Student: The target is a protein called Transporter, with this sequence: MAKDSVYRITEIVGTSKKSWEDAASNAVKAASQTLRDLRVAEVIKLDMVVEGGKVAAYRAKVALSFKYDPKK

The starting minibinder is: SPSRFDKFMRILRSPNFKAIEARAINDGIAEIDSREKAAPAAPAAAVVVTVVVPIDDDDDDDDDYYLEARNLVRRIGPGTLHVSIEIRLRERPS

Co-folded model of the target and the binder:
Amino acid sequence: MAKDSVYRITEIVGTSKKSWEDAASNAVKAASQTLRDLRVAEVIKLDMVVEGGKVAAYRAKVALSFKYDPKK
Amino acid sequence: SPSRFDKFMRILRSPNFKAIEARAINDGIAEIDSREKAAPAAPAAAVVVTVVVPIDDDDDDDDDYYLEARNLVRRIGPGTLHVSIEIRLRERPS
Repeated sequence: MAKDSVYRITEIVGTSKKSWEDAASNAVKAASQTLRDLRVAEVIKLDMVVEGGKVAAYRAKVALSFKYDPKK
Repeated sequence: SPSRFDKFMRILRSPNFKAIEARAINDGIAEIDSREKAAPAAPAAAVVVTVVVPIDDDDDDDDDYYLEARNLVRRIGPGTLHVSIEIRLRERPS
């Protein structure tokens, strides 16, 4: 049992021109390419930038917790 | 069983959430535009709208949760607005 595990927390902001769902997915996808087991994630903040009455970007801030293993 | 991330993703794509967020964003934009008409030299105005979106999926999940969202609209440049939503997944009160 790993009840005394150490976790590393990182925050990744994903972006999308389509939706907040896509922005959050992009954040998780990007983090998965360099970090292990990113299936546990929490969306903590969404934002969008509006320019000239149109959405220029959807952004999603996702908090990711990883089991910290300095040797593996 | 669905992860917390999967629950957030279902909420974000639900028609109820999209309708509520669109209304809150449009109201915030209208309020910012009104304030700039009255006081164009002011820094970004912030408008806060709090909405509760019930989580209702077809699973047999007995967890009565709701999404508490707090929308903040502010102008961050000429013709540019920042809309942010702070999200919390909370257990439904009795």

Tutor: Every structure and binding outcome here comes from computation, and none from measurement.

Student: Is E21→W, in the binder's second helix, an upgrade?

Tutor: No, more of a predicted sidegrade. Neither version has a reliable placement on the target, so the starting design remains the parent sequence.

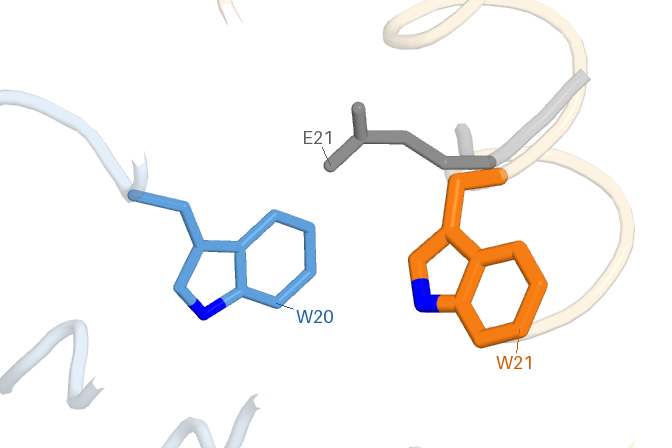
Binder change E21→W near target W20, with the old side chain gray, the new one orange and target residues blue. The close-ups each come from a single predicted structure, whose polar contacts are dashed; the text follows the consensus of the predictions, so the two can differ.

Student: Do M9→L and R13→Y, in the first helix, weaken the interaction?

Tutor: Yes, the predicted interaction weakens, and we drop them. With no dependable pose, contacts can't say why.

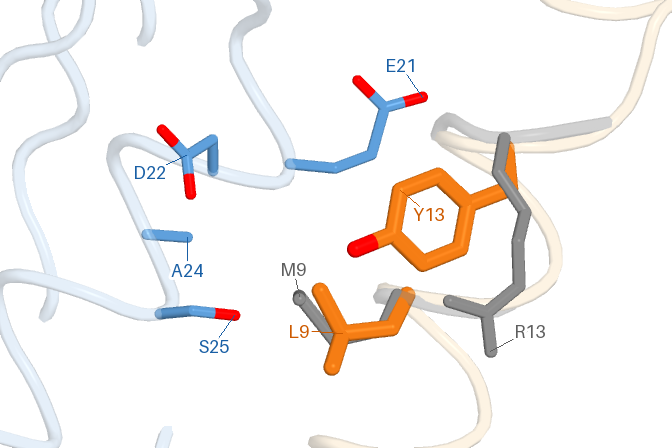
R13→Y and M9→L near target E21, D22, A24 and S25.

Student: Does G79→K in a loop, with H82→I in the third strand, make a stronger binder?

Tutor: No, it is predicted to be equivalent and still has no settled pose. The parent sequence stays.

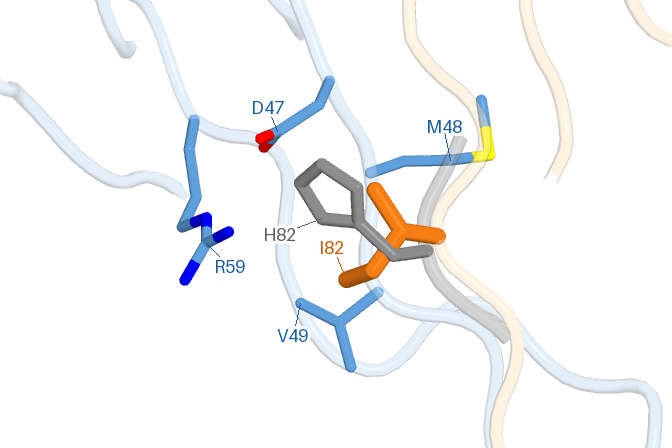
H82→I near target D47, M48, V49 and R59.

Student: After E21→R and I25→N in the second helix, is binding more or less avid?

Tutor: Less avid, the model suggests, so we discard both. The placement remains too uncertain to offer a reason.

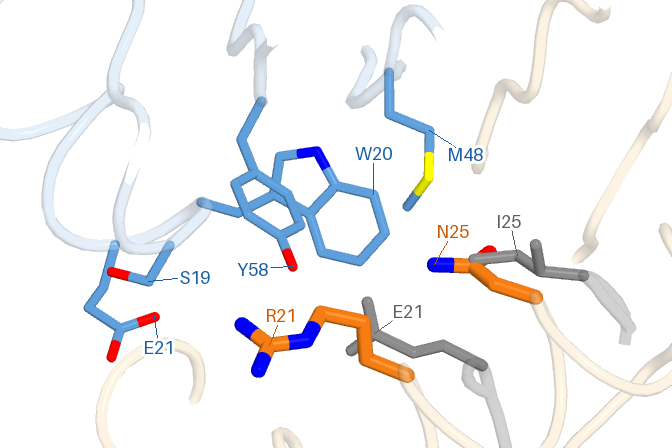
E21→R and I25→N near target S19, W20, E21, M48 and Y58.

Student: Does G79→D alone leave affinity intact?

Tutor: Predicted affinity actually increases, and we keep the change. A credible pose appears, with D79 forming a backbone hydrogen bond to target G52. That bond doesn't use the side chain, so aspartate may help by shaping the loop.

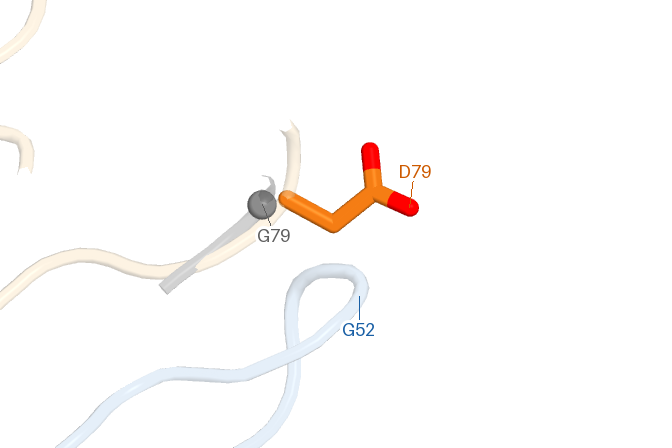
G79→D beside target G52.

Student: Binder F8 now rests on target V43, and R13 makes a salt bridge to target E21. Is F8→L with R13→L an upgrade?

Tutor: No, a large predicted downgrade, and the pose becomes unreliable. Leucine cannot form that salt bridge, a plausible cause, though either change could be responsible. Neither stays.

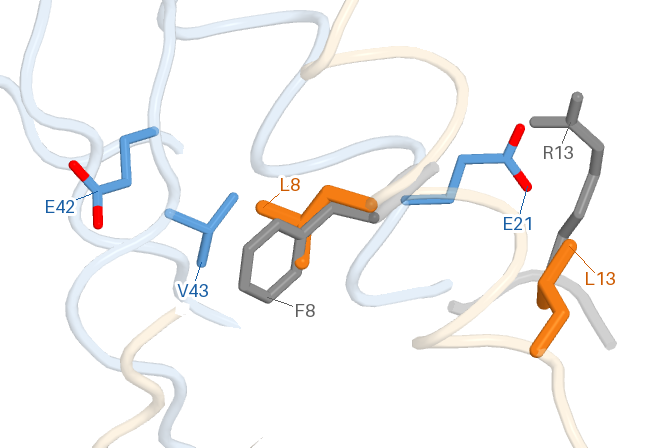
F8→L and R13→L near target E21, E42 and V43.

Student: Does F8→Q alone, at that contact with V43, weaken the interaction?

Tutor: No, the modelled interaction tightens, so Q8 joins the parent sequence. It still touches V43 and adds a hydrogen bond to its backbone. A slimmer side chain may suit this strand edge better than a ring.

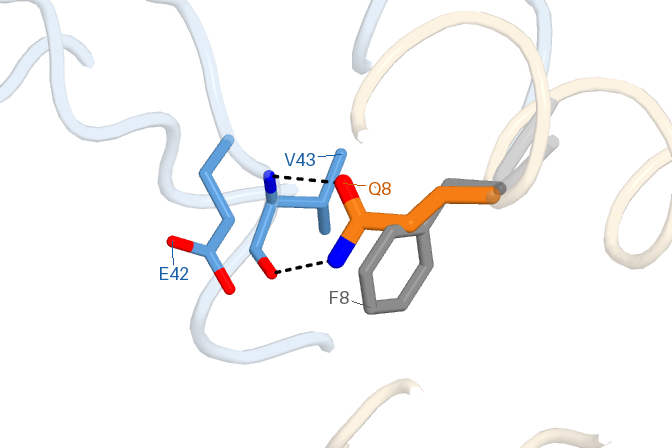
F8→Q beside target E42 and V43.

Student: Binder G77 has no regular contact, while I85 lies against target W20 and L46 and pairs with L46's backbone. Is G77→A with I85→V a stronger binder?

Tutor: No, predicted weaker, and we pass on it. The pose shifts: V85 meets target M48, and backbone bonds to target L46, V50 and G52 disappear while one forms to M48. Shorter valine may let the strand slip, but G77→A could contribute.

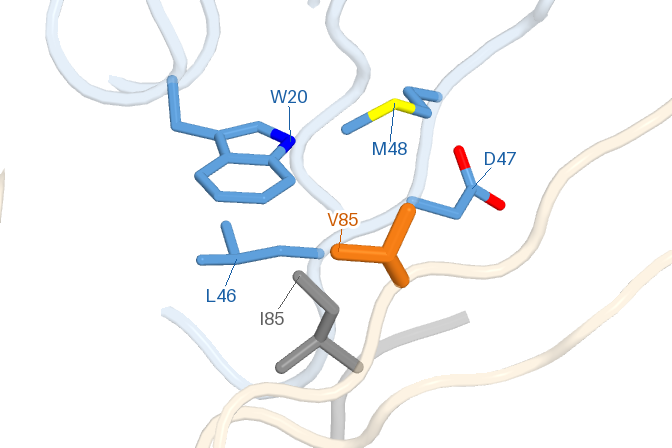
I85→V near target W20, L46, D47 and M48.

Student: Binder Q8 bonds to target V43, and T80 touches target E51. After Q8→F and T80→I, is binding more or less avid?

Tutor: Far less avid, by prediction, so both go. F8 contacts target E42 and V43 without the hydrogen bond, I80 still touches E51, and binder M9 leaves target S25. Restoring phenylalanine probably hurts, though T80→I may share the blame.

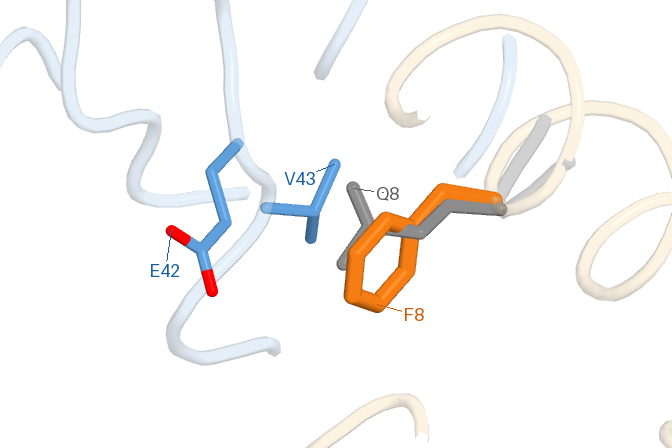
Q8→F beside target E42 and V43.

Student: Binder F5 sits among target A24, V28, A41 and V43, and I87 against V43, I44 and L46. Do F5→Y and I87→V leave affinity intact?

Tutor: No, computed affinity drops, and we reject them. Y5 loses A24, and V87 retains only L46. Either an added hydroxyl in a greasy patch or a shortened side chain could loosen the fit.

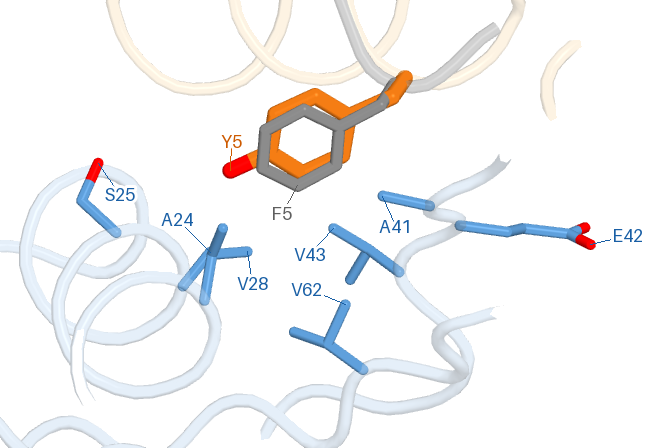
F5→Y among target A24, S25, V28, A41, E42, V43 and V62.

Student: Is F5→L in that same patch, with M9→L, an upgrade? M9 touches target E21, A24 and S25.

Tutor: No, a predicted downgrade, so the parent sequence stands. L5 reaches only A41, and L9 only E21. Leucine seems to lack the ring's breadth and methionine's reach, though their effects aren't separated.

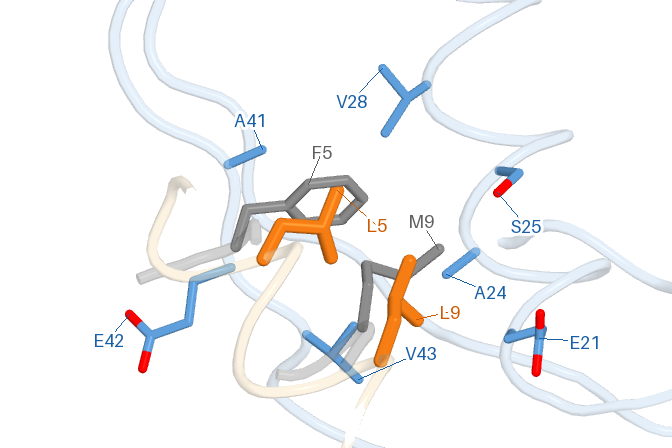
F5→L and M9→L near target E21, A24, S25, V28, A41, E42 and V43.

Student: The binder's own E21 has no lasting contact, and L81 pairs with target V50 through the backbone. Do E21→Q and L81→A weaken the interaction?

Tutor: No, it is predicted to tighten, and both carry forward. Q21 settles against target W20, A81 keeps the backbone bond, and binder F17 gains target L46. A neutral amide may sit more easily than an acid beside tryptophan, but neither change is tested alone.

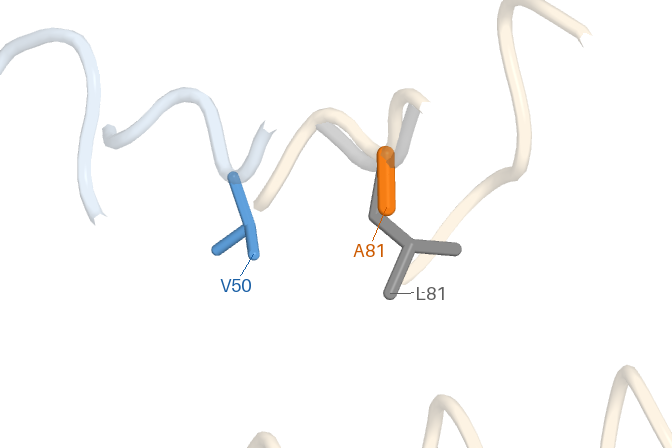
L81→A beside target V50.

Student: Binder L12 leans on target E21. Is the L12→A variant stronger than the parent sequence?

Tutor: No, it is predicted to be much weaker, with no trustworthy pose, so L12 stays. Alanine presumably leaves a gap where leucine braced the first helix against the target.

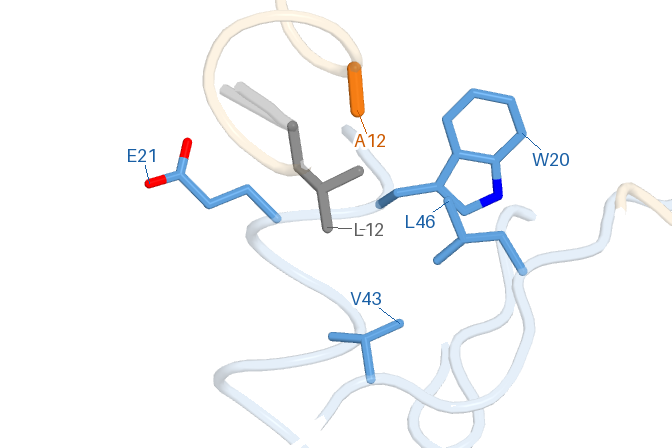
L12→A near target W20, E21, V43 and L46.

Student: Binder I85 now touches target W20, L46 and D47. After I85→E, is binding more or less avid?

Tutor: Much less avid in the prediction, and the pose is no longer dependable. Glutamate would bury a charge against hydrophobic residues and near an acid, which likely explains it. We retain I85.

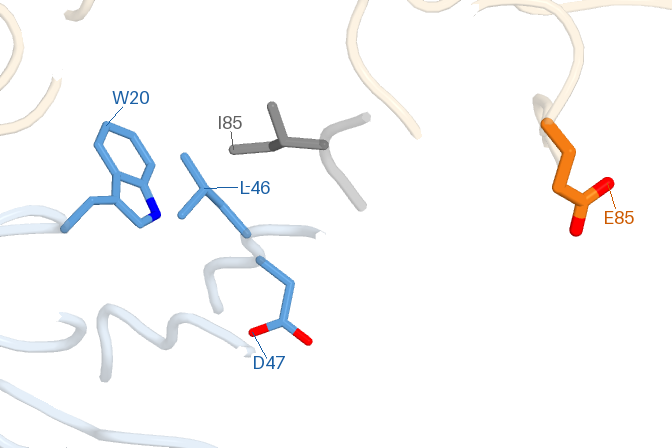
I85→E, laid onto the parent sequence's pose, near target W20, L46 and D47.

Student: Does Q8→I, at the hydrogen bond to target V43, leave affinity intact?

Tutor: Yes, predicted affinity is intact, though without a gain we keep Q8. I8 contacts V43 without that bond, and binder R4 loses its salt bridge to target E42. So the hydrogen bond looks dispensable, and glutamine's advantage over phenylalanine may owe more to size or shape.

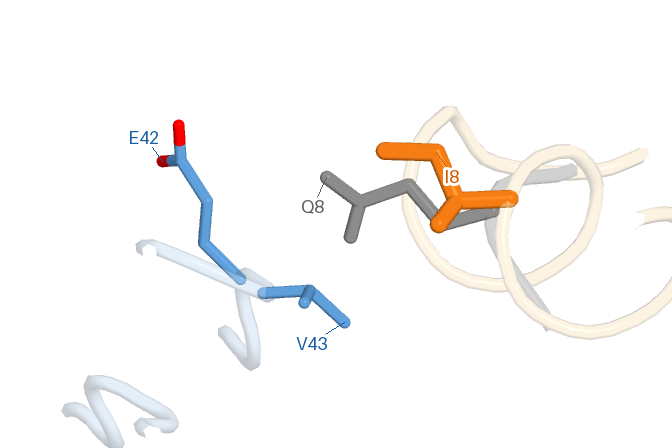
Q8→I beside target E42 and V43.

Student: Binder F17, in the second helix, lies on target W20 and L46. Is F17→M an upgrade?

Tutor: No, a steep predicted downgrade, and we drop it. M17 holds no consistent contact. Flexible methionine apparently cannot replace a flat ring against tryptophan.

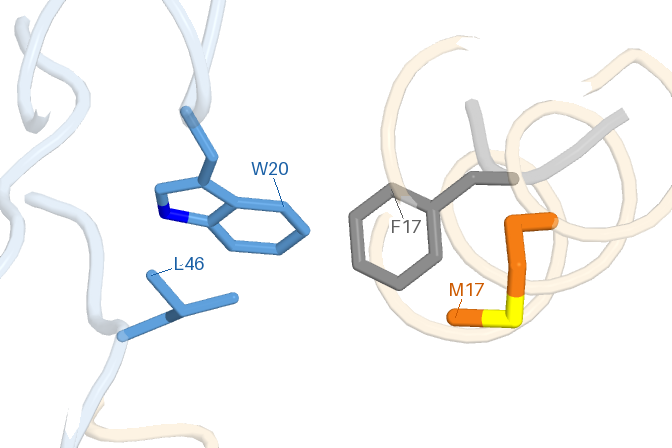
F17→M near target W20 and L46.

Student: Binder D27 has no persistent contact, and A81 pairs with the backbone of target V50. Do D27→K and A81→F weaken the interaction?

Tutor: No, the computed interaction tightens, and we adopt both. K27 stays clear of the target and F81 makes the same backbone bond, so contacts don't explain the gain or show which change supplies it.

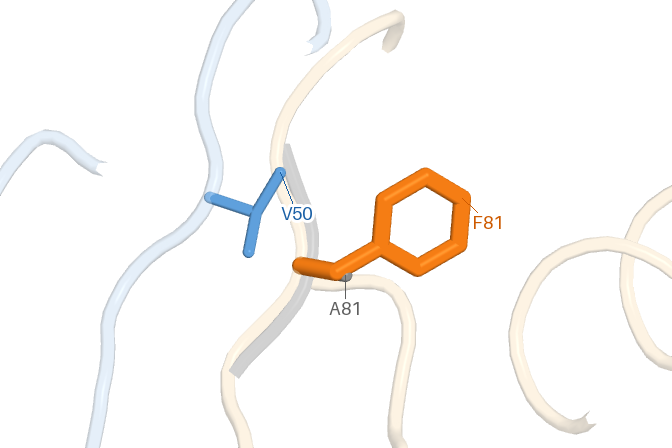
A81→F beside target V50.

Student: Binder E86, in the third strand, makes no steady contact. Is E86→P a stronger binder?

Tutor: No, equivalent by prediction. P86 only grazes target K45. Proline often disrupts strands but seems tolerated here, and we keep E86.

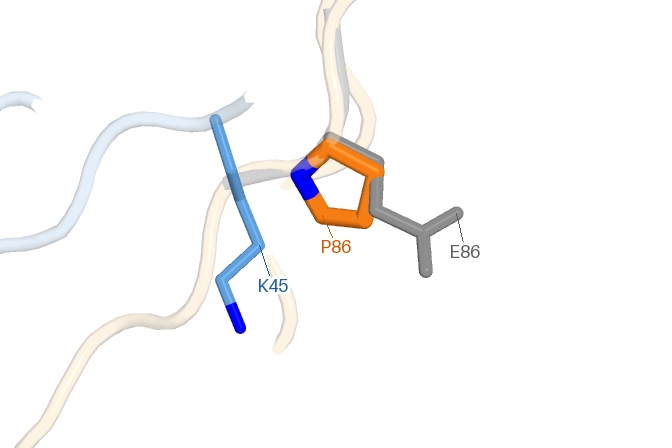
E86→P beside target K45.

Student: Which design comes out best?

Tutor: The one carrying F8→Q, E21→Q, D27→K, G79→D and L81→F. It is predicted to bind far better than the start, with a confidently modelled interface. Its sequence is: SPSRFDKQMRILRSPNFKAIQARAINKGIAEIDSREKAAPAAPAAAVVVTVVVPIDDDDDDDDDYYLEARNLVRRIGPDTFHVSIEIRLRERPS

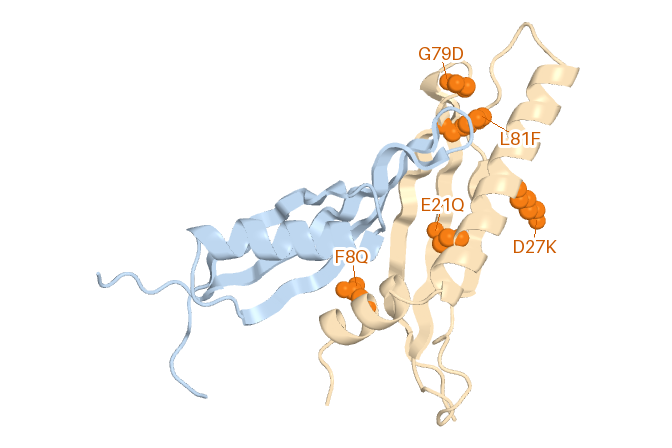
The final complex, with the target pale blue, the binder pale orange and side chains that differ from the start as orange spheres.

Student: What does this target want from a binder?

Tutor: The predictions favor pairing with its exposed strand edge while covering the neighboring hydrophobic surface. Binder residues 79, 81, 83 and 85 make backbone bonds to target G52, V50, M48 and L46. Aspartate is favored over glycine at 79, despite the nearby target E51, and 81 accepts small or large hydrophobic side chains.

Single changes argue most clearly for leucine's bulk at 12, an aromatic ring at 17 against target W20, and an uncharged, hydrophobic residue at 85, preferably isoleucine. At 8, glutamine or isoleucine suits target V43.

Paired changes suggest, less firmly, keeping binder F5, M9 and I87 for packing, R13 for its salt bridge to target E21, and Q21 beside target W20. Avoid shrinking the packing side chains, swapping the ring at 17 for methionine, restoring phenylalanine at 8, or placing an acid at 85.